The starting design is a nanobody (VHH) of 118 residues, set against several strands and neighbouring loops of an Lcl C-terminal domain-containing protein from Betaproteobacteria.

Target sequence: MTTAHIPTVIGTPFAGGFYAGTVRIEGALHALIVAPKAEGQHEAARWNGSTDEVTGALSYNDGLANTKAMAADGSKLAQWALELNIGGFSDWYLPSLDELEILYRNLKPTEEKNYCWARSGINLHADEPTAPYTPDFPMQTTAKAFRSGGAEAFDPAWHWSSTQHAAHGSCAWMQDFSNGSQHDGRKGSEYRARAVRRIAIQ

Starting nanobody: QVQLVQSGGGLVQAGGSLRLSCAASVRLDDDYVLGWYRQAPGKQRELVADIGGFGSTNYADSGKGRFTISRDNAKNTVYLQMNRLKPEDTAVYYCHADDKRETDKQAWGQGTQVTVSS

A model of the two together, with the target as the first chain:
């Protein structure tokens, strides 16, 4: 579909999933679409079968590029994401760290206080400038299906991003959907992931 | 269930230093995020610093450059070194552990008062 009808309300069913906000990639805005939980959440999985550095998986805002690099290195998690067919779409991928941050900011599942100020809370790849988190911001999402207990809610737990850690190549970035913390995790450890896709906005 | 036991703290003159320690009752592996939070009277509890199993750290702006978090996995202990203390650092400090593999698995220490006199 063209860009004429991008939703404005977070959590609106759209384009095979749910509208989750916007991300800027190479100067262009994209609508970020999160996959339905039943089809697009992977159970606990390794980021890769190896802890070796993966060339090309360092983008903070281009999860598709990262996911392709991971899959080319043999990551089963990334291959799973790229093989998804949901809602008739096959361009799903694992969110980069800044895409994952947008998911947390807009789709936070619980009323728990935010206890981590991920990279000062500023996300330069969001449509509008962000501020650092406070204990009360971001708030629990108003999107009912994504509130804790809802069918689409993120588990209040750590989720993989597709962004490899630049300084610790055996690790990749994660975000905790309980309180917004961001830290690295060992690539061989098993954590959940949730697929997204994007649509360029014209 | 993880039990966290804090030590250190107390009264110190402005410009001085303190080292806070927090020992865990179970083996802490690299899938734990360990941290220090503080709560001053009339304020909400706030992050001071945290550290992942592979050494990545986050510091609140209020202590950046003056505070250093470290962990010793062999001793199951996380430390907060606080240098150049200011009266505004006065608070109850809490140790925190989060097992990244488990939904809602967090533990808090009992709290340690730090008082910085002017």
């Amino acid at each position: 579909m063209t860009t004429a009808h991008i939703p404005t309300v977070i959590g609106t069913p759209f384009a095979g999933g749910f509208y989750a906000g916007t991300v800027r990639i190479e100067g262009a805005l994209h609508a970020l679409i999160v996959a339905p939980k039943a089809e697009g959440q992977h159970e606990a999985a390794r980021w890769n079968g190896s802890t070796d550095e993966v060339t090309g998986a360092l983008s903070y805002n281009d999860g598709l590029a990262n996911t392709k690099a991971m899959a080319a290195d043999g990551s089963k998690l990334a291959q799973w994401a790229l093989e998804l067919n949901i809602g008739g779409f096959s361009d799903w991928y694992l969110p980069s760290l800044d895409e994952l941050e947008i998911l947390y900011r807009n789709l936070k599942p619980t009323e728990e206080k935010n206890y981590c100020w991920a990279r000062s809370g500023i996300n330069l790849h969001a449509d509008e400038p962000t501020a650092p988190y406070t204990p009360d911001f971001p708030m629990q999402t108003t999107a009912k299906a994504f509130r804790s207990g809802g069918a689409e809610a993120f588990d209040p737990a750590w989720h993989w991003s597709s962004t490899q850690h630049a300084a610790h190549g055996s690790c990749a970035w994660m975000q905790d959907f309980s309180n917004g913390s961001q830290h690295d995790g060992r690539k061989g450890s098993e954590y959940r992931a949730r697929a997204v896709r994007r649509i360029a906005i014209q | 269930q993880v039990q966290l036991v804090q030590s250190g703290g107390g009264l110190v003159q402005a410009g001085g230093s303190l080292r806070l320690s927090c020992a865990a009752s179970v083996r802490l592996d690299d899938d734990y995020v360990l941290g220090w939070y503080r709560q001053a009277p009339g304020k909400q509890r706030e992050l001071v610093a945290d550290i992942g199993g592979f050494g990545s750290t986050n510091y609140a702006d209020s202590g950046k450059g003056r505070f250093t978090i470290s962990r010793d996995n062999a001793k199951n202990t996380v430390y907060l070194q606080m240098n150049r203390l200011k009266p505004e650092d006065t608070a109850v400090y809490y140790c925190h552990a989060d097992d990244k593999r488990e939904t809602d698995k967090q533990a808090w220490g009992q709290g340690t008062q730090v008082t910085v006199s002017s």

All structures and outcomes here are computed, and none has been tested by experiment. Numbering runs sequentially along each chain and follows no antibody scheme.

In the binder's CDR1, Asp30 forms a salt bridge with target Arg186, Asp31 hydrogen-bonds to target Ser189 and Tyr191, and Val33 rests against target Trp158 and His183. In CDR2, Asp50, Ser56 and Asn58 hydrogen-bond along the target strand from Gln182 to Asp184, while Phe54 lies against target Cys171 and Arg186. In CDR3, Lys100 touches target Trp158, Met174 and Tyr191. Framework residues Tyr37 and Leu47 meet target Tyr115 and Trp117, respectively.

Each mutant is built on, and compared with, the baseline, meaning the best design so far. Replacements always refer to binder residues.

## Mutant 1: positions 31 and 50

The p.Asp31His + p.Asp50Arg mutant has far weaker predicted binding than the baseline. It cannot be placed reliably on the target, so its contacts are unknown. The original aspartates hydrogen-bond to target Ser189 and Tyr191 (Asp31) and His183 (Asp50). Larger side chains without the negative charge may disturb either site.

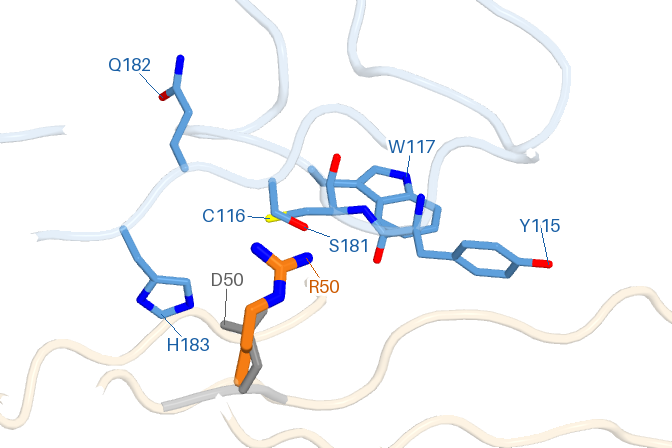
The p.Asp50Arg replacement, overlaid on the earlier pose near target Tyr115, Trp117 and His183, with the old side chain gray, the new one orange and target residues blue. The close-ups each come from a single predicted structure, whose polar contacts are dashed; the text follows the consensus of the predictions, so the two can differ.

## Mutant 2: position 33

When p.Val33Tyr is modelled, the complex is greatly destabilized. No dependable binding arrangement emerges. Valine sits against target Trp158 and His183, and a tyrosine ring is probably too bulky for that space.

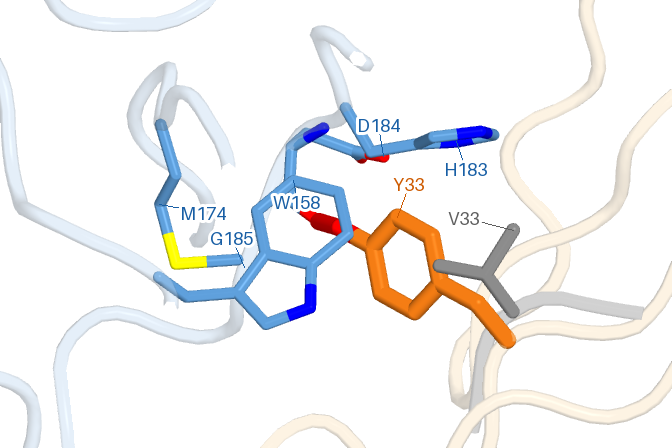
The p.Val33Tyr replacement beside target Trp158, Met174 and His183.

## Mutant 3: positions 30 and 100

With p.Asp30Glu + p.Lys100Asp, the predicted association deteriorates sharply. The binder's position becomes uncertain. Glutamate keeps the charge that pairs with target Arg186 but changes its reach. At position 100, a short carboxylate replaces a long chain lying against target Trp158, Met174 and Tyr191. That seems the harsher change, although the two are not separated here.

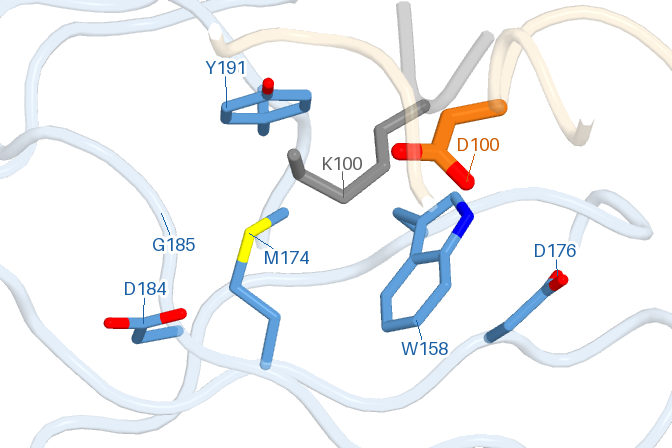
The p.Lys100Asp replacement, overlaid on the earlier pose near target Trp158, Met174, Asp176 and Tyr191.

## Mutant 4: position 100

Relative to the baseline, p.Lys100Gly is predicted to bind far worse. The model yields no trustworthy complex. Glycine removes the side chain that touches target Trp158, Met174 and Tyr191, presumably leaving this hydrophobic surface uncovered while loosening CDR3.

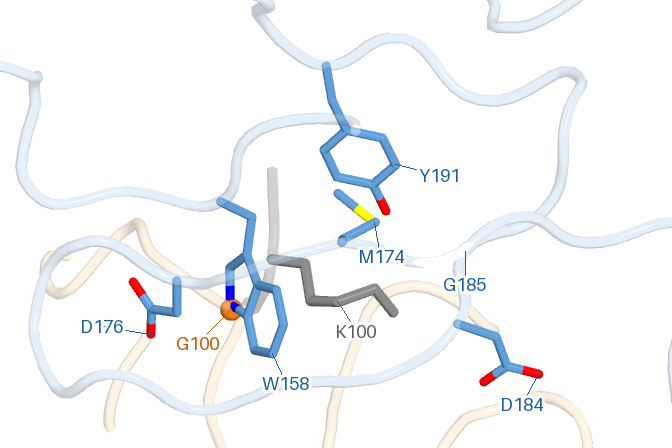
The p.Lys100Gly replacement, overlaid on the earlier pose near target Trp158, Met174 and Tyr191.

## Mutant 5: position 100

For p.Lys100Pro, binding is expected to fall steeply from the baseline. Again the placement is unreliable. Proline is nonpolar, but it probably cannot reach across target Trp158, Met174 and Tyr191 as lysine does, and its ring constrains the backbone.

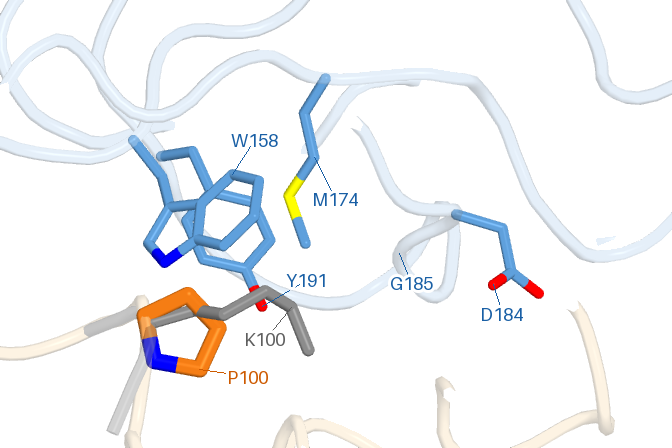
The p.Lys100Pro replacement near target Trp158, Met174 and Tyr191.

## Mutant 6: position 33

The p.Val33Leu mutant has stronger predicted binding than the baseline. Leucine meets the same target residues as valine, Trp158 and His183. Its extra carbon probably fills the space more fully without tyrosine's rigid bulk. Leu33 is carried forward.

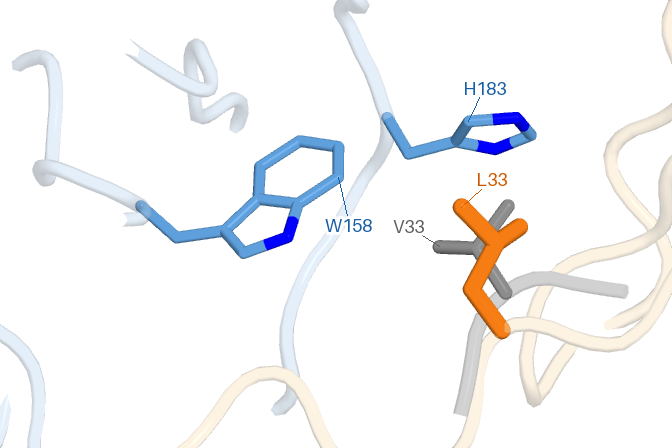
The p.Val33Leu replacement beside target Trp158 and His183.

## Mutant 7: position 31

Modelling p.Asp31Trp severely destabilizes the complex. The binder finds no well-defined position. A large indole cannot mimic the carboxylate that accepts hydrogen bonds from target Ser189 and Tyr191, and it may also crowd them.

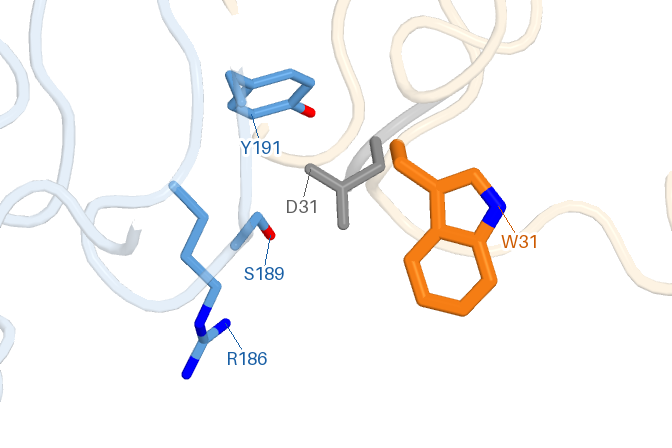
The p.Asp31Trp replacement near target Arg186, Ser189 and Tyr191.

## Mutant 8: position 54

With p.Phe54Leu, the computed association seems to hold. Leucine keeps the contact with target Cys171 but loses the one with Arg186, which apparently costs little in this background. The baseline retains Phe54.

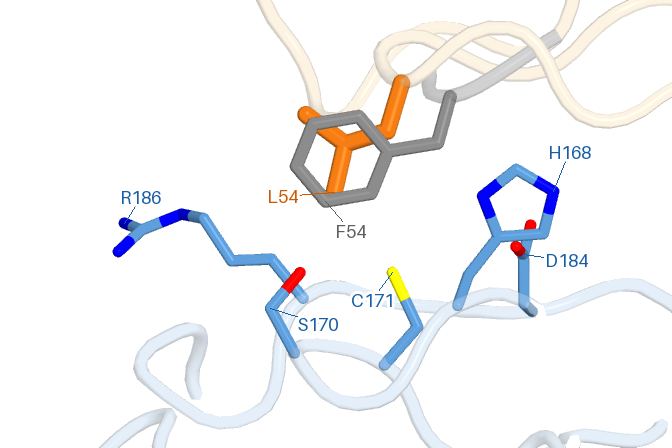
The p.Phe54Leu replacement near target Cys171, Asp184 and Arg186.

## Mutant 9: position 56

Compared with the baseline, p.Ser56Val is predicted to bind better. Serine's hydrogen bond to target Asp184 gives way to valine nestling against target His165, Trp173, His183 and Asp184. Covering these largely aromatic neighbours appears to be worth more than the polar bond.

Elsewhere, binder Tyr37 gains a hydrogen bond to target Tyr115, and binder Phe54 gains a backbone hydrogen bond to target His168 and contact with Asp184. Val56 joins Leu33 in the baseline.

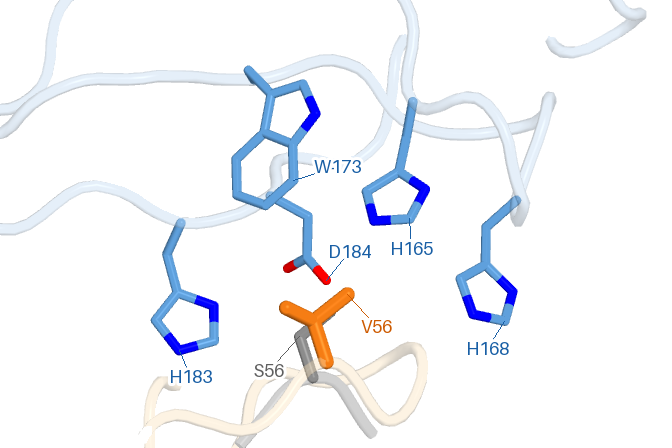
The p.Ser56Val replacement among target His165, Trp173, His183 and Asp184.

## Mutant 10: positions 31 and 50

For p.Asp31Glu + p.Asp50Asn, binding is expected to drop far below the baseline. Glu31 preserves the hydrogen bonds to target Ser189 and Tyr191, whereas Asn50 loses the bond to target His183 and only grazes it. Binder Tyr37 and Phe54 also lose contacts, which new hydrogen bonds from CDR3 to target Trp158 and Arg192 apparently do not offset. The neutral amide may suit His183 poorly, but either replacement could be responsible.

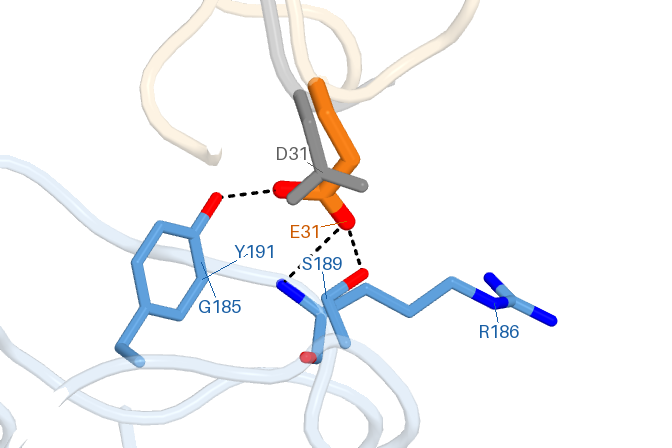
The p.Asp31Glu replacement near target Arg186, Ser189 and Tyr191.

## Mutant 11: position 50

Predicted binding of the p.Asp50Glu mutant is much weaker than that of the baseline. Glutamate still touches target His183 but no longer hydrogen-bonds to it, and binder Phe54 loses contact with target Asp184. Since the charge is unchanged, aspartate's shorter reach probably matters.

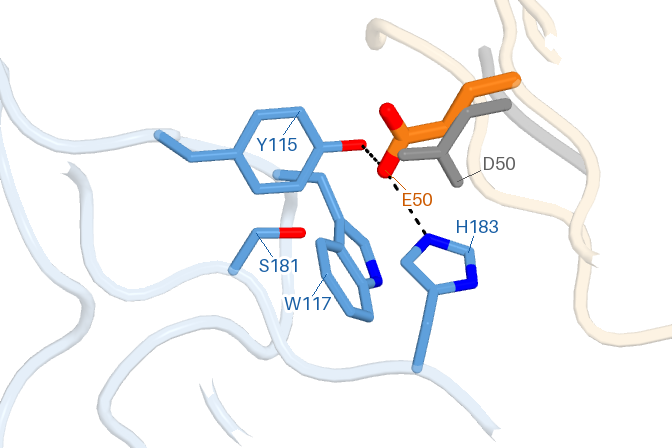
The p.Asp50Glu replacement near target Tyr115, Trp117 and His183.

## Mutant 12: positions 100 and 102

When p.Lys100Met + p.Glu102Asp is modelled, the complex is stabilized. Methionine touches target Trp158, Met174 and Tyr191 as lysine does, while neither residue at position 102 makes a lasting contact. A long, uncharged chain plausibly suits this hydrophobic patch better, although no mutant isolates its effect.

Binder Asp50 gains a hydrogen bond to target Tyr115 as Tyr37 loses its own. Binder Tyr59 forms a main-chain hydrogen bond with target Ala118, and Val56 loses contact with target His183. Both replacements are carried forward.

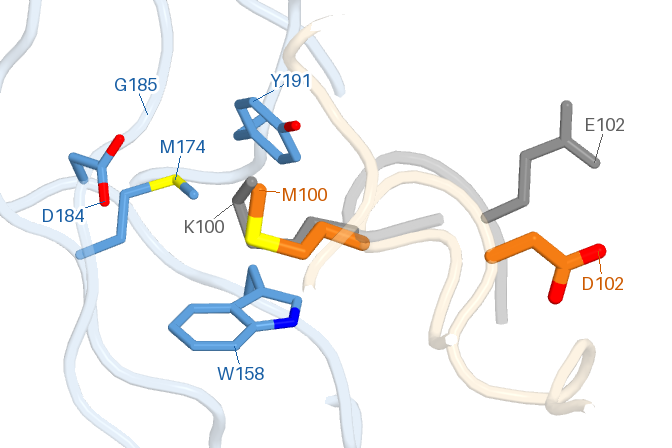
The p.Lys100Met + p.Glu102Asp replacements, with target Trp158, Met174 and Tyr191.

## Mutant 13: position 105

With p.Lys105Arg, the modelled association seems to deteriorate. Neither side chain touches the target consistently, so the contacts do not explain the result.

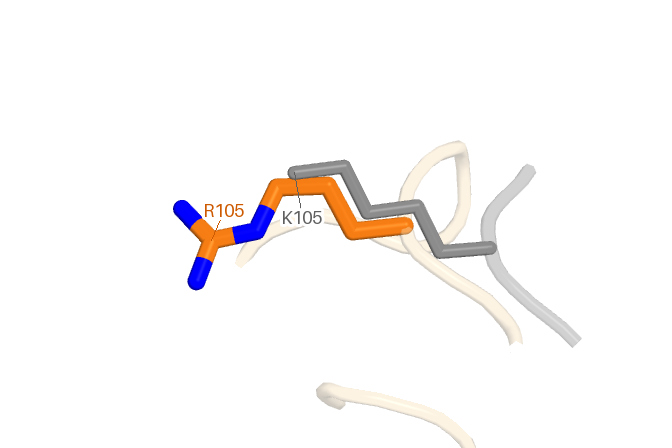
The p.Lys105Arg replacement, with no target residue close enough to be drawn.

## Mutant 14: position 54

Relative to the present baseline, p.Phe54Leu is predicted to bind far worse. Here phenylalanine lies against target Cys171, Asp184 and Arg186, and its backbone hydrogen-bonds to Asp184. Leucine keeps only Cys171. Binder Val56 also loses target Trp173, although Thr103 gains contact with target Ala157.

The same replacement is neutral in mutant 8. The ring has since become more involved in the interface, which suggests that a replacement's cost depends on its background.

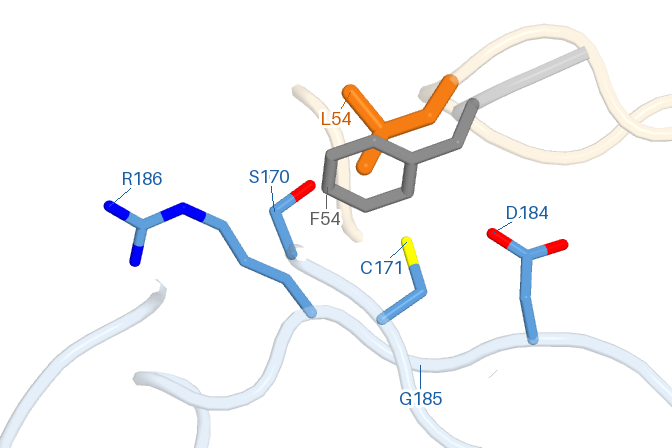
The p.Phe54Leu replacement near target Cys171, Asp184 and Arg186.

## Mutant 15: positions 56 and 58

For p.Val56Leu + p.Asn58Asp, binding is expected to decrease greatly. No reliable complex is obtained. Leucine may overfill valine's place against target His165, Trp173 and Asp184. Asn58 hydrogen-bonds to target Trp117, His183 and the backbone of Gln182, and aspartate lacks its amide donor. Either change could account for the loss.

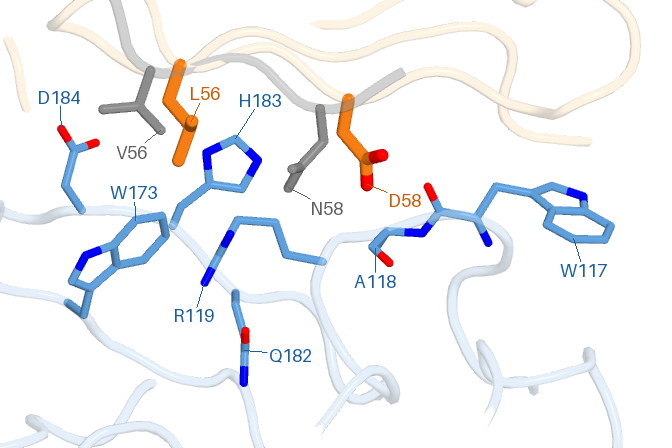
The p.Val56Leu + p.Asn58Asp replacements near target Trp117, Trp173, Gln182 and His183.

## Mutant 16: position 53

The p.Gly53Ile mutant has far weaker computed binding than the baseline. Glycine only brushes target Asp184, and isoleucine makes no persistent contact. However, binder Phe54 loses target Asp184 and Arg186, and binder Asn58 loses its hydrogen bond to target Trp117. Glycine probably permits a CDR2 shape that a branched residue disfavours.

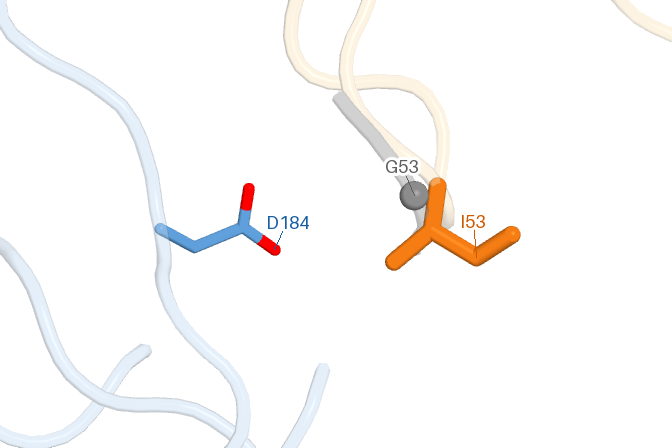
The p.Gly53Ile replacement near target Asp184.

## Mutant 17: position 31

Modelled alone, p.Asp31Glu strongly destabilizes the complex. The binder's placement is too uncertain to show contacts. Glutamate can reach target Ser189 and Tyr191, as mutant 10 shows, yet both mutants carrying it fare poorly. Its extra length may make those bonds harder to accommodate within the wider interface.

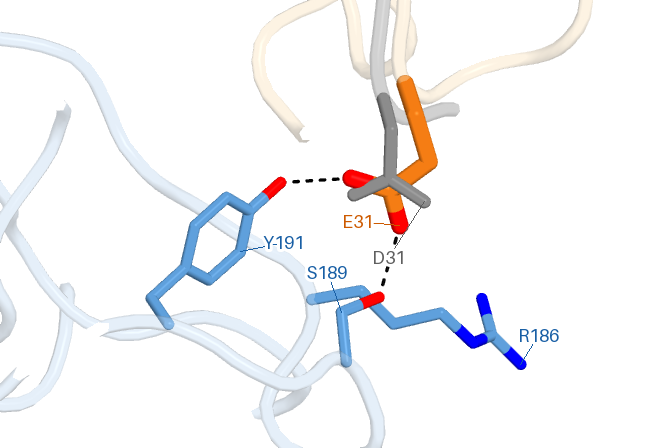
The p.Asp31Glu replacement near target Arg186, Ser189 and Tyr191.

## The resulting design and the target's preferences

The best design is mutant 12, which carries p.Val33Leu + p.Ser56Val + p.Lys100Met + p.Glu102Asp. Its interface is modelled with confidence, and its predicted binding is far better than that of the starting nanobody.

Final nanobody: QVQLVQSGGGLVQAGGSLRLSCAASVRLDDDYLLGWYRQAPGKQRELVADIGGFGVTNYADSGKGRFTISRDNAKNTVYLQMNRLKPEDTAVYYCHADDMRDTDKQAWGQGTQVTVSS

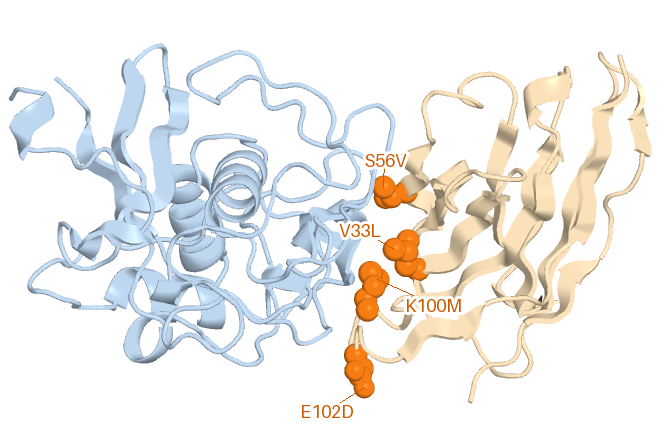
The whole final complex, with the target pale blue, the binder pale orange and side chains that differ from the start as orange spheres.

The predictions favour closely fitted nonpolar side chains on this target's aromatic surfaces. Binder position 33 prefers leucine against target Trp158 and His183, and position 56 prefers valine against His165 and Trp173. Position 100 appears to need a long, flexible chain across target Trp158, Met174 and Tyr191, with methionine in the best design. In that design, position 54 calls for phenylalanine's ring against target Cys171 and Arg186.

They also favour keeping short polar residues in place: binder Asp31 for target Ser189 and Tyr191, Asp50 for target Tyr115 and His183, and, less certainly, Asn58 for target Trp117, Gln182 and His183. Gly53 seems to support the shape of CDR2.

On these predictions, the changes to avoid are bulky aromatics at positions 31 and 33, glycine or proline at 100, isoleucine at 53, and lengthening Asp31 or Asp50, even when the charge is conserved.